# Antibody Fv variants against the PUA domain of glutamate 5-kinase 1

The target is the PUA domain of glutamate 5-kinase 1 from Bacillus licheniformis.

Target sequence: SGKITVDEGAELAITENGGSLLPAGVTAISGDFPKGAVVEVYGPNGLAGKGQTLYSAAELEEVKGKRSDEFHHEEGIE

Starting Fv, numbered sequentially along each chain: VH: QVQLVQSGAEVKKPGSSVKVSCKASGYTFTGHYDSWVRQAPGQGLEWMGRIDTENGETNYAQKFQGRVTITADKSTSTAYMELSSLRSEDTAVYYCARTHQLLIPFHHFKYWGQGTTVTVSS VL: QSVLTQPPSASGTPGQRVTISCSGSSSISDLDLINWYQQLPGTAPKLLIYDDELRARGVPDRFSGSKSGTSASLAISGLQSEDEADYYCAAWVLSLGAYVFGGGIKLTVL

Folding the sequences together gives this model.
Amino acid sequence: SGKITVDEGAELAITENGGSLLPAGVTAISGDFPKGAVVEVYGPNGLAGKGQTLYSAAELEEVKGKRSDEFHHEEGIE
Amino acid sequence: QVQLVQSGAEVKKPGSSVKVSCKASGYTFTGHYDSWVRQAPGQGLEWMGRIDTENGETNYAQKFQGRVTITADKSTSTAYMELSSLRSEDTAVYYCARTHQLLIPFHHFKYWGQGTTVTVSS
Amino acid sequence: QSVLTQPPSASGTPGQRVTISCSGSSSISDLDLINWYQQLPGTAPKLLIYDDELRARGVPDRFSGSKSGTSASLAISGLQSEDEADYYCAAWVLSLGAYVFGGGIKLTVL
Repeated sequence: SGKITVDEGAELAITENGGSLLPAGVTAISGDFPKGAVVEVYGPNGLAGKGQTLYSAAELEEVKGKRSDEFHHEEGIE
Repeated sequence: QVQLVQSGAEVKKPGSSVKVSCKASGYTFTGHYDSWVRQAPGQGLEWMGRIDTENGETNYAQKFQGRVTITADKSTSTAYMELSSLRSEDTAVYYCARTHQLLIPFHHFKYWGQGTTVTVSS
Repeated sequence: QSVLTQPPSASGTPGQRVTISCSGSSSISDLDLINWYQQLPGTAPKLLIYDDELRARGVPDRFSGSKSGTSASLAISGLQSEDEADYYCAAWVLSLGAYVFGGGIKLTVL
């Protein structure tokens, strides 16, 4: 179903369990999915994780690649 | 490197309370869930509850609802689990563990505290 | 009525492939992601497999996870004596808003 592609830094955060997946680390969104859908997260080295997204594909498209200081005004995104 | 360091062993009387701490280092304290898991001697793992370290919201396993309180102190990067009205069957090792929660909450526990032995005896 | 059910024990001999099962109750849906933990005596649990099938960093590829519907399996190929441990499946169960461990299974290597 849905797929979120991330950069190497975000991949390491997910697989090493030391950081959160931030919008700045998201490079692409594939598929159309609502809030609460289970999506797959891919980094440069393959599948990094799965989870129930807090945001729809459309919402993620609006914020992908943004630094944290660029989206302080958007709900629930650091 | 991520570390979770828990407070030391406790010996308690039935009817009293215990409060175990879990101090995090090596990553940002907020933006995670702090979960508590216990294991009685010779028994399996039992999830007790968690706190969202960002907004303070808690979820408790039904078995512990009313007896467990989990809190977090951002200024010291420390979470606490308090269990009241202790009974002998509460004798166990108590662990803390953490997960991510920003865009996608992940629910696997890679990092665990060392465990805190709580013994409840007369 | 356990939410995640595991047999209490299993055994195998060195070099053998063994499969450890985990069955979900009606509270489990096929969307609930299963994690697997290994616990050696006297130690905290160690994450082996997360999100049904992904190996945690540093876990040998002879450990693999899979899920079909609401039933999950952990396979260990090339069984070694150090694999003797307790194994737990676990999940955040969306319908319950709670994390749940299976009862655990003691693996003996003979």

Every structure and outcome here is a computed prediction, and none comes from a measurement.

## Candidate 1: H:Leu103Ile/H:Tyr111Met

Both edits lie in CDR-H3 (H: and L: mark the binder's heavy and light chains; target residues have no prefix). H:Leu103 rests against Leu21, Pro23, Tyr55 and Leu60 and shares a backbone hydrogen bond with Leu54. H:Tyr111 touches Asn17 and hydrogen-bonds to the Glu16 backbone.

Predicted binding is essentially unchanged, so the starting design remains the incumbent. Isoleucine keeps leucine's contacts and adds Ile77, while methionine retains Asn17 but loses the hydrogen bond. The hydrophobic patch seems to accept either aliphatic shape, although the edits could offset each other.

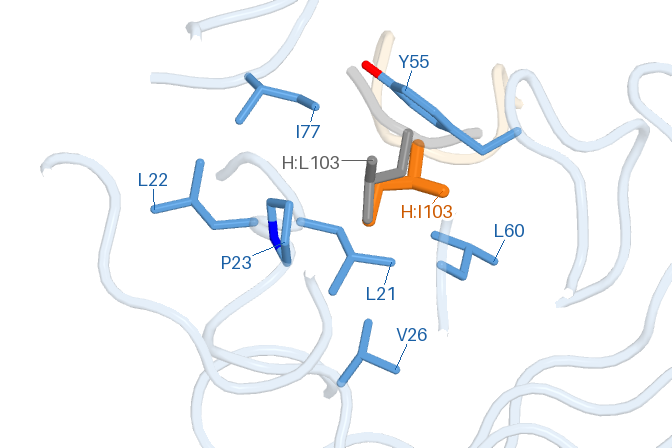
H:Leu103Ile, with the old side chain gray, the new one orange, and target residues including Leu21, Pro23, Tyr55 and Ile77 blue. These views use one predicted model apiece and draw its polar contacts as dashes; a bond that most other predictions lack is treated as absent in the text.

## Candidate 2: H:Arg98His/L:Leu33Ser/L:Asp52Trp

H:Arg98 in CDR-H3 has no consistent target partner. L:Leu33 in CDR-L1 lies against Lys50, which L:Asp52 in CDR-L2 only grazes.

This candidate ranks far worse and is dropped. The model cannot place it reliably, so its contacts are unknown. Removing both packing and negative charge around Lys50 may be responsible, but no edit can be singled out.

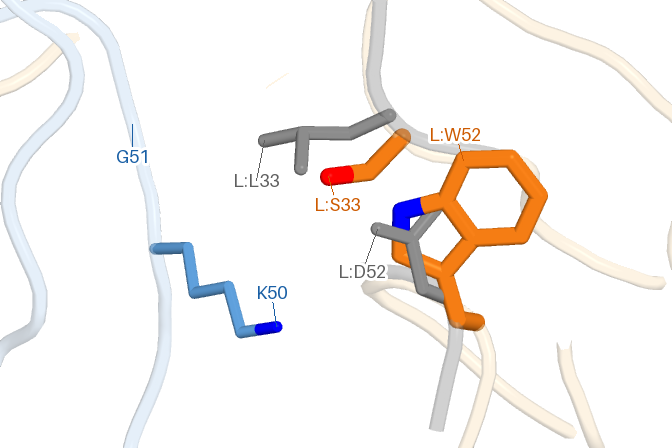
L:Leu33Ser/L:Asp52Trp beside target Lys50 and Gly51.

## Candidate 3: L:Glu53Leu

L:Glu53 in CDR-L2 forms a salt bridge with Lys50.

With leucine there, the Fv is far less likely to bind, by the model, and the incumbent stays. No dependable binding geometry emerges. A plausible reason is that a hydrocarbon side chain cannot replace a carboxylate beside the lysine's positive charge.

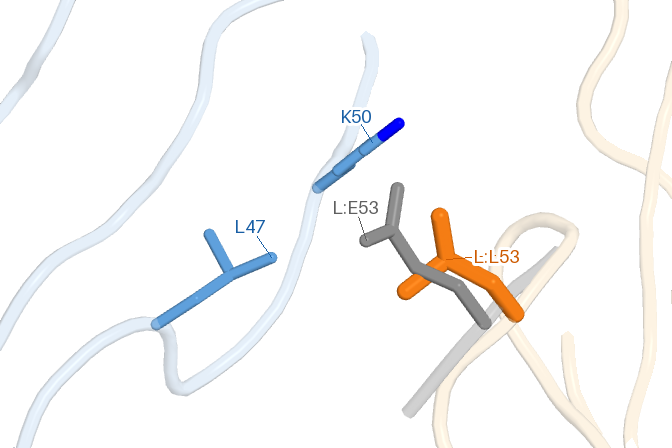
L:Glu53Leu with target Leu47 and Lys50.

## Candidate 4: L:Leu31Trp

L:Leu31 in CDR-L1 makes only glancing contact with Val38.

Predicted affinity falls, and the edit is discarded. Tryptophan engages Val38 no more closely. Elsewhere, L:Asp52 gains a salt bridge to Lys50, but H:Phe106 loses Gly49 and H:Tyr111 loses its bond to Glu16. The bulky ring may unsettle the interface without adding useful packing.

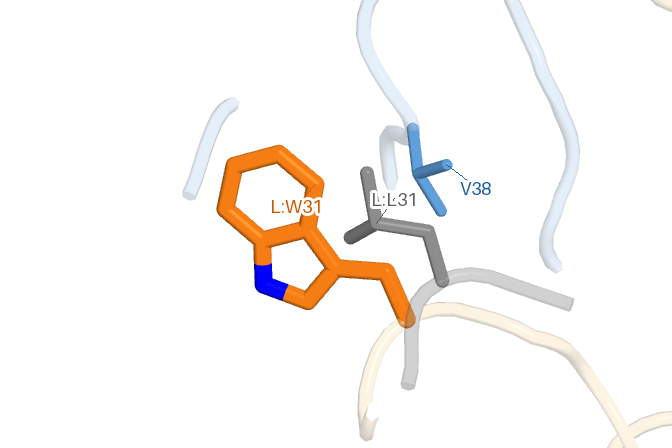
L:Leu31Trp next to target Val38.

## Candidate 5: H:Lys110Arg

H:Lys110 in CDR-H3 brushes Thr15 and Glu16, on a target helix.

The arginine variant ranks better and becomes the incumbent. The new side chain lies against Thr15 and hydrogen-bonds to its backbone. Arginine preserves the charge, and its broad guanidinium group probably reaches the carbonyl more readily than lysine's amine does.

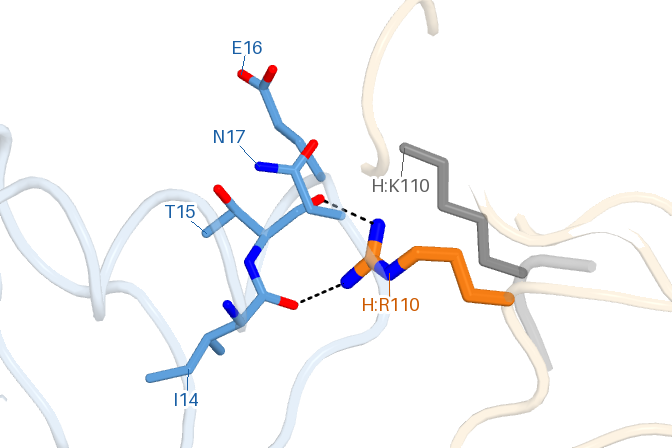
H:Lys110Arg alongside target Ile14, Thr15, Glu16 and Asn17.

## Candidate 6: L:Leu54Ile

In the incumbent, L:Leu54 of CDR-L2 contacts Leu47.

Predicted binding is slightly reduced, so leucine stays. Isoleucine keeps Leu47 and adds Gly49, but H:Phe106 loses Gly49 and Lys50, and H:Arg110 loses its bond to Thr15. Branching nearer the backbone may nudge CDR-H3 aside.

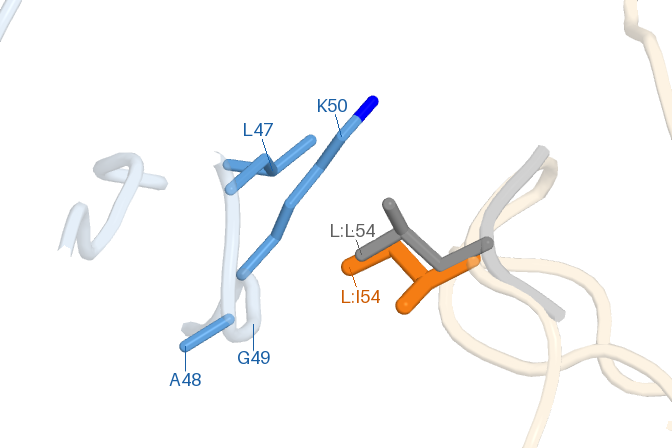
L:Leu54Ile with the target stretch from Leu47 to Lys50.

## Candidate 7: H:Leu102Phe

H:Leu102 in CDR-H3 skims Ser20, Leu21, Leu22, Leu54 and Tyr55.

The candidate ranks about level with the incumbent and is not adopted. Phenylalanine settles against Ile14, Gly19, Ser20 and Leu21, while neighbouring H:Leu103 gives up Leu21. The larger ring may redistribute packing more than it strengthens it.

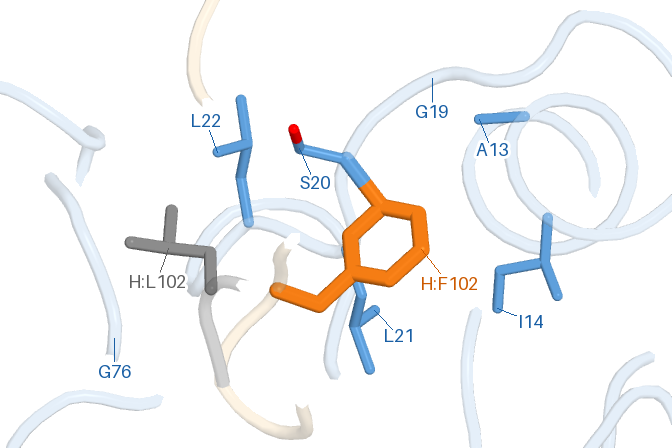
H:Leu102Phe among target residues including Ile14, Gly19, Ser20 and Leu21.

## Candidate 8: H:Glu54Tyr/H:Gln101Lys/H:Pro105Val

H:Glu54 in CDR-H2 makes no lasting contact. In CDR-H3, H:Gln101 lightly touches Ser20 and Leu54, and H:Pro105 sits against Leu54.

Predicted affinity rises sharply, and all three edits enter the incumbent. Tyrosine bonds to the His73 backbone and contacts Glu75 and Gly76. Lysine meets Leu54 and forms a salt bridge with Glu75. Valine keeps Leu54 and adds a backbone hydrogen bond with Gln52, in a target strand.

Unlike proline, valine has a backbone NH to donate, which probably permits this pairing. The charge changes may also suit acidic Glu75, and this comparison cannot divide the credit.

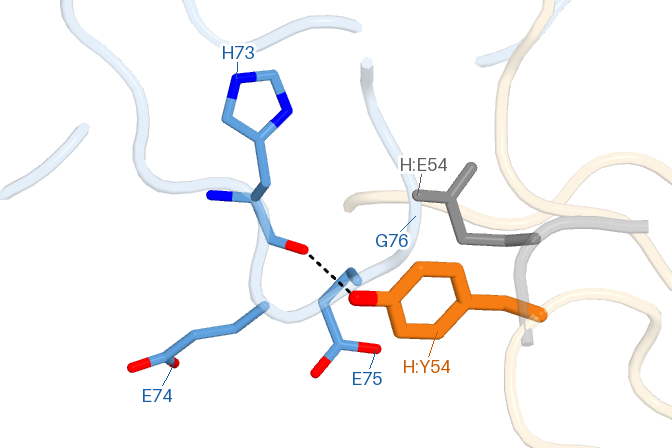
H:Glu54Tyr beside target His73, Glu74, Glu75 and Gly76.

## Candidate 9: H:Thr99Ser/L:Leu94Ile

H:Thr99 in CDR-H3 has no stable contact with the target, while L:Leu94 in CDR-L3 leans on Gln52.

The pair ranks slightly better and is carried forward. Serine likewise finds no partner, isoleucine still meets Gln52, and H:Ile104 loses its contact with that glutamine. These contacts do not explain the small gain.

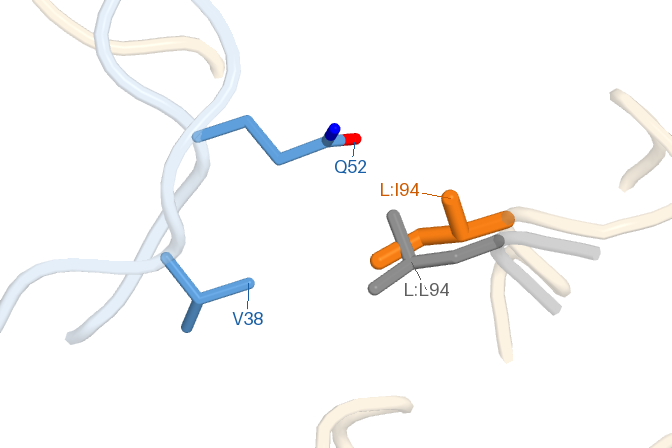
L:Leu94Ile with target Val38 and Gln52.

## Candidate 10: H:His100Asn/H:Val105Pro/L:Glu53Ile

H:His100 in CDR-H3 covers Gly18 and Gly19 and bonds to the Gly18 backbone. H:Val105 pairs with the Gln52 backbone and touches Leu54. L:Glu53 contacts Leu47 and forms its salt bridge with Lys50.

This combination is expected to be a much weaker binder and is rejected. Asparagine bonds to the Gly19 backbone instead, proline loses the Gln52 bond, and isoleucine loses the salt bridge and scarcely reaches Leu47. The last change echoes candidate 3, though any of the edits could contribute.

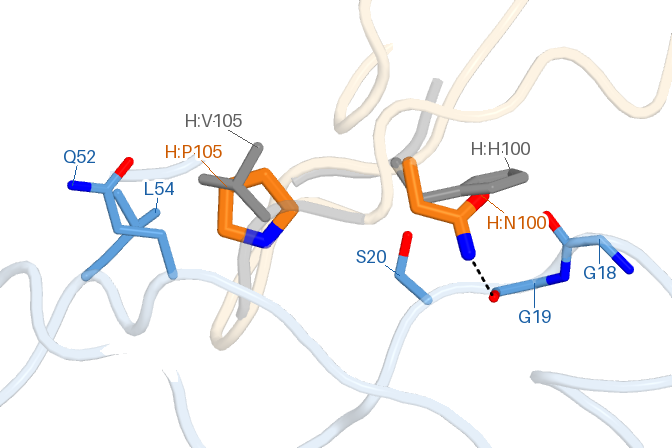
H:His100Asn/H:Val105Pro with target Gly18, Gly19, Ser20, Gln52 and Leu54.

## Candidate 11: H:His100Arg/L:Leu31Asp

H:His100 again starts on Gly18 and Gly19, with L:Leu31 at the fringe of Val38.

Predicted affinity holds about steady, and the incumbent is retained. Arginine bonds to the backbones of Ala13 and Gly19, and aspartate makes fuller contact with Val38. Meanwhile H:Leu103 loses Leu21 and Leu60, so gains and losses may cancel.

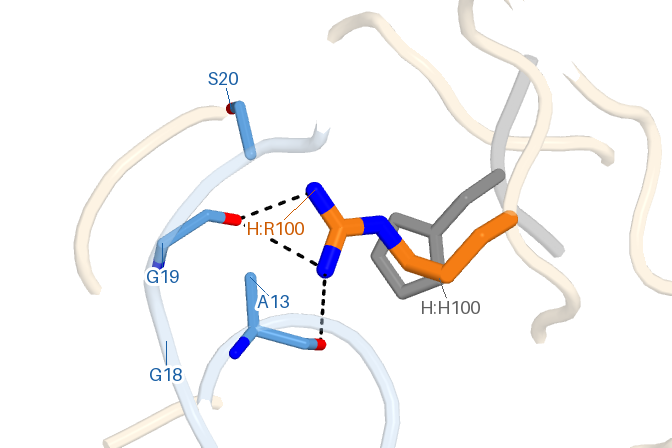
H:His100Arg near target Ala13, Gly18, Gly19 and Ser20.

## Candidate 12: H:Asp34Ile

H:Asp34 in CDR-H1 makes no persistent contact with the target.

Predicted binding is improved, and this design becomes the incumbent. Isoleucine has no regular target partner either, but other residues rearrange. H:Val2 meets Gly18, H:His32 bonds to Ser20, and H:Arg98 bonds to the Gly18 backbone, while H:His100 moves from the glycines to Ser20 and Leu21. The effect appears indirect: a hydrophobic residue here may support the heavy-chain loops better than a charged one.

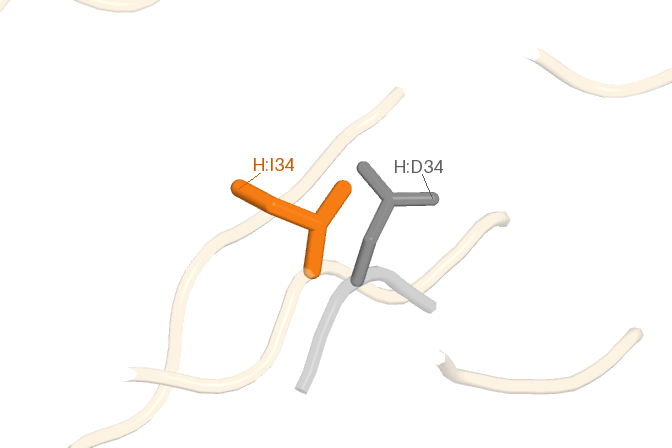
H:Asp34Ile, with no target residue near enough to be drawn.

## Candidate 13: L:Asp52Gln

In the incumbent, L:Asp52 forms a salt bridge with Lys50.

The ranking hardly moves, and aspartate is kept. Glutamine only grazes Lys50, and L:Glu53 also loses its bridge, while H:Tyr54 gains hydrogen bonds to Glu74. Those bonds may compensate. Alternatively, the penalty in candidate 3 may reflect more than a missing salt bridge, such as the cost of placing leucine in polar surroundings.

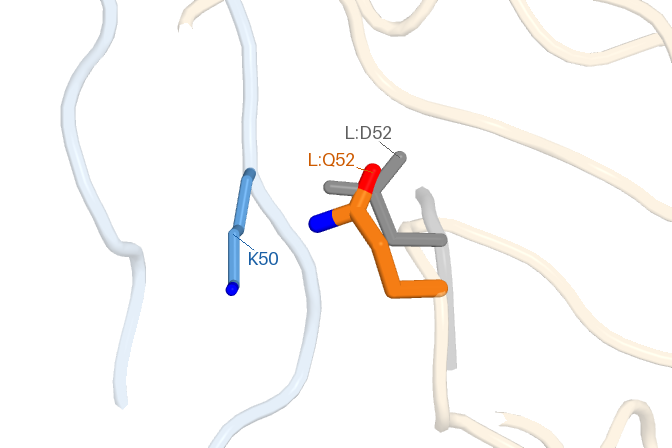
L:Asp52Gln beside target Lys50.

## Candidate 14: H:His100Ile

H:His100 now lies against Ser20 and Leu21 and hydrogen-bonds to the Leu21 backbone.

By the model, the variant is less likely to bind, so histidine stays. Isoleucine touches Ile14 instead, and the contacts that H:Val2, H:His32 and H:Arg98 gained in candidate 12 disappear. This target loop probably prefers a side chain that can hydrogen-bond to its backbone, consistent with the tolerance of arginine in candidate 11.

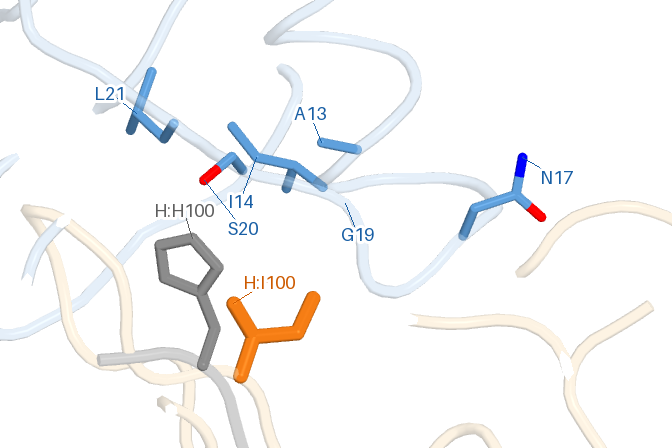
H:His100Ile among target residues including Ile14, Ser20 and Leu21.

## Candidate 15: H:Val105Pro

H:Val105 contacts Leu54 and pairs its backbone with that of Gln52.

Predicted affinity falls steeply, and valine is retained. Proline still touches Leu54, but the backbone bond is gone and adjacent H:Ile104 loses Val39 and Val41. This single edit isolates the position's importance, suggesting that it contributes to the outcomes of candidates 8 and 10. Proline's missing NH and constrained ring probably prevent close pairing with the strand.

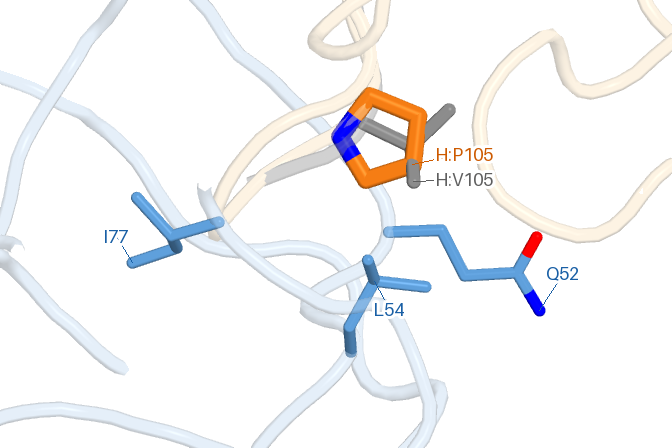
H:Val105Pro with target Gln52, Leu54 and Ile77.

## Candidate 16: H:Glu57Phe/H:Leu103Tyr/L:Leu54Ile

H:Glu57 in CDR-H2 has no regular partner. H:Leu103 nestles among Leu21, Leu22, Pro23 and Tyr55 and bonds to the target's Leu54 backbone, while L:Leu54 touches Leu47.

The candidate ranks far worse, leaving the incumbent in place. Phenylalanine only just reaches Glu78, and isoleucine adds Gly49. Tyrosine keeps the backbone pairing and bonds to Ser68 and the backbones of Pro23, Ala24 and Gly25, but it leaves Leu21 and Leu22, and the Fv shifts on the target. It may be too large or polar for leucine's site. The blame is uncertain, since L:Leu54Ile alone is already slightly unfavorable.

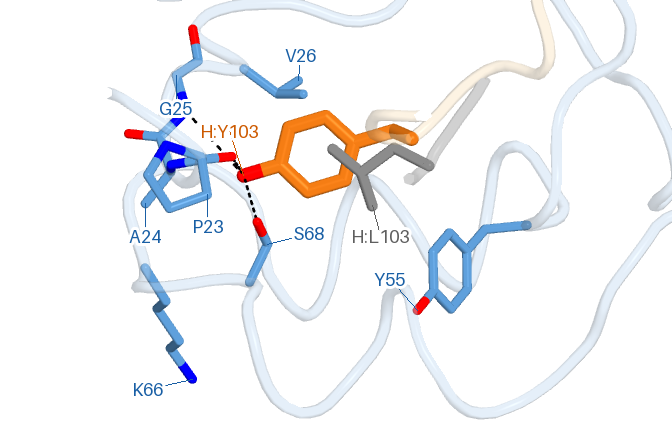
H:Leu103Tyr with target residues including Pro23, Ala24, Gly25, Tyr55 and Ser68.

## The best-ranked design and what the target wants

Candidate 12 is the best overall and ranks far above the start. It carries H:Asp34Ile/H:Glu54Tyr/H:Thr99Ser/H:Gln101Lys/H:Pro105Val/H:Lys110Arg/L:Leu94Ile.

Final sequence: VH: QVQLVQSGAEVKKPGSSVKVSCKASGYTFTGHYISWVRQAPGQGLEWMGRIDTYNGETNYAQKFQGRVTITADKSTSTAYMELSSLRSEDTAVYYCARSHKLLIVFHHFRYWGQGTTVTVSS VL: QSVLTQPPSASGTPGQRVTISCSGSSSISDLDLINWYQQLPGTAPKLLIYDDELRARGVPDRFSGSKSGTSASLAISGLQSEDEADYYCAAWVISLGAYVFGGGIKLTVL

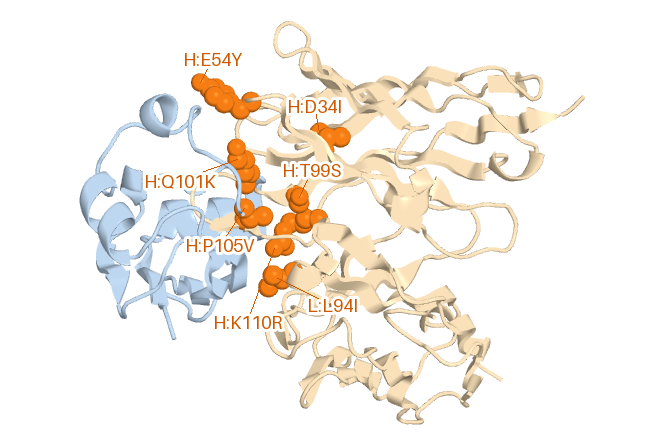
The whole final complex, with the target pale blue, the binder pale orange, and side chains that differ from the start as orange spheres.

The predictions favor a CDR-H3 that pairs its backbone with the target's, H:Leu103 with Leu54 and H:Val105 with Gln52. Hydrophobic side chains surround this pairing. An aliphatic residue at H:103 meets Leu21, Pro23 and Tyr55, while H:Ile104 and H:Phe106, neither of which is varied, cover Leu21, Val41 and Gly51.

Nearby, the model prefers side chains that hydrogen-bond to the target backbone: arginine at H:110 for Ile14 and Thr15, and a polar residue such as histidine at H:100. Isoleucine at H:34 appears to help indirectly, and H:Tyr54 and H:Lys101 are supported only as part of a group. On the light chain, the favored arrangement flanks Lys50 with L:Leu33 and an acidic CDR-L2, keeping glutamate at L:53 but tolerating glutamine at L:52.

The predictions argue most clearly against proline at H:105 and a hydrophobic residue at L:53. They also disfavor isoleucine at H:100, tryptophan at L:31 and, less certainly, tyrosine at H:103.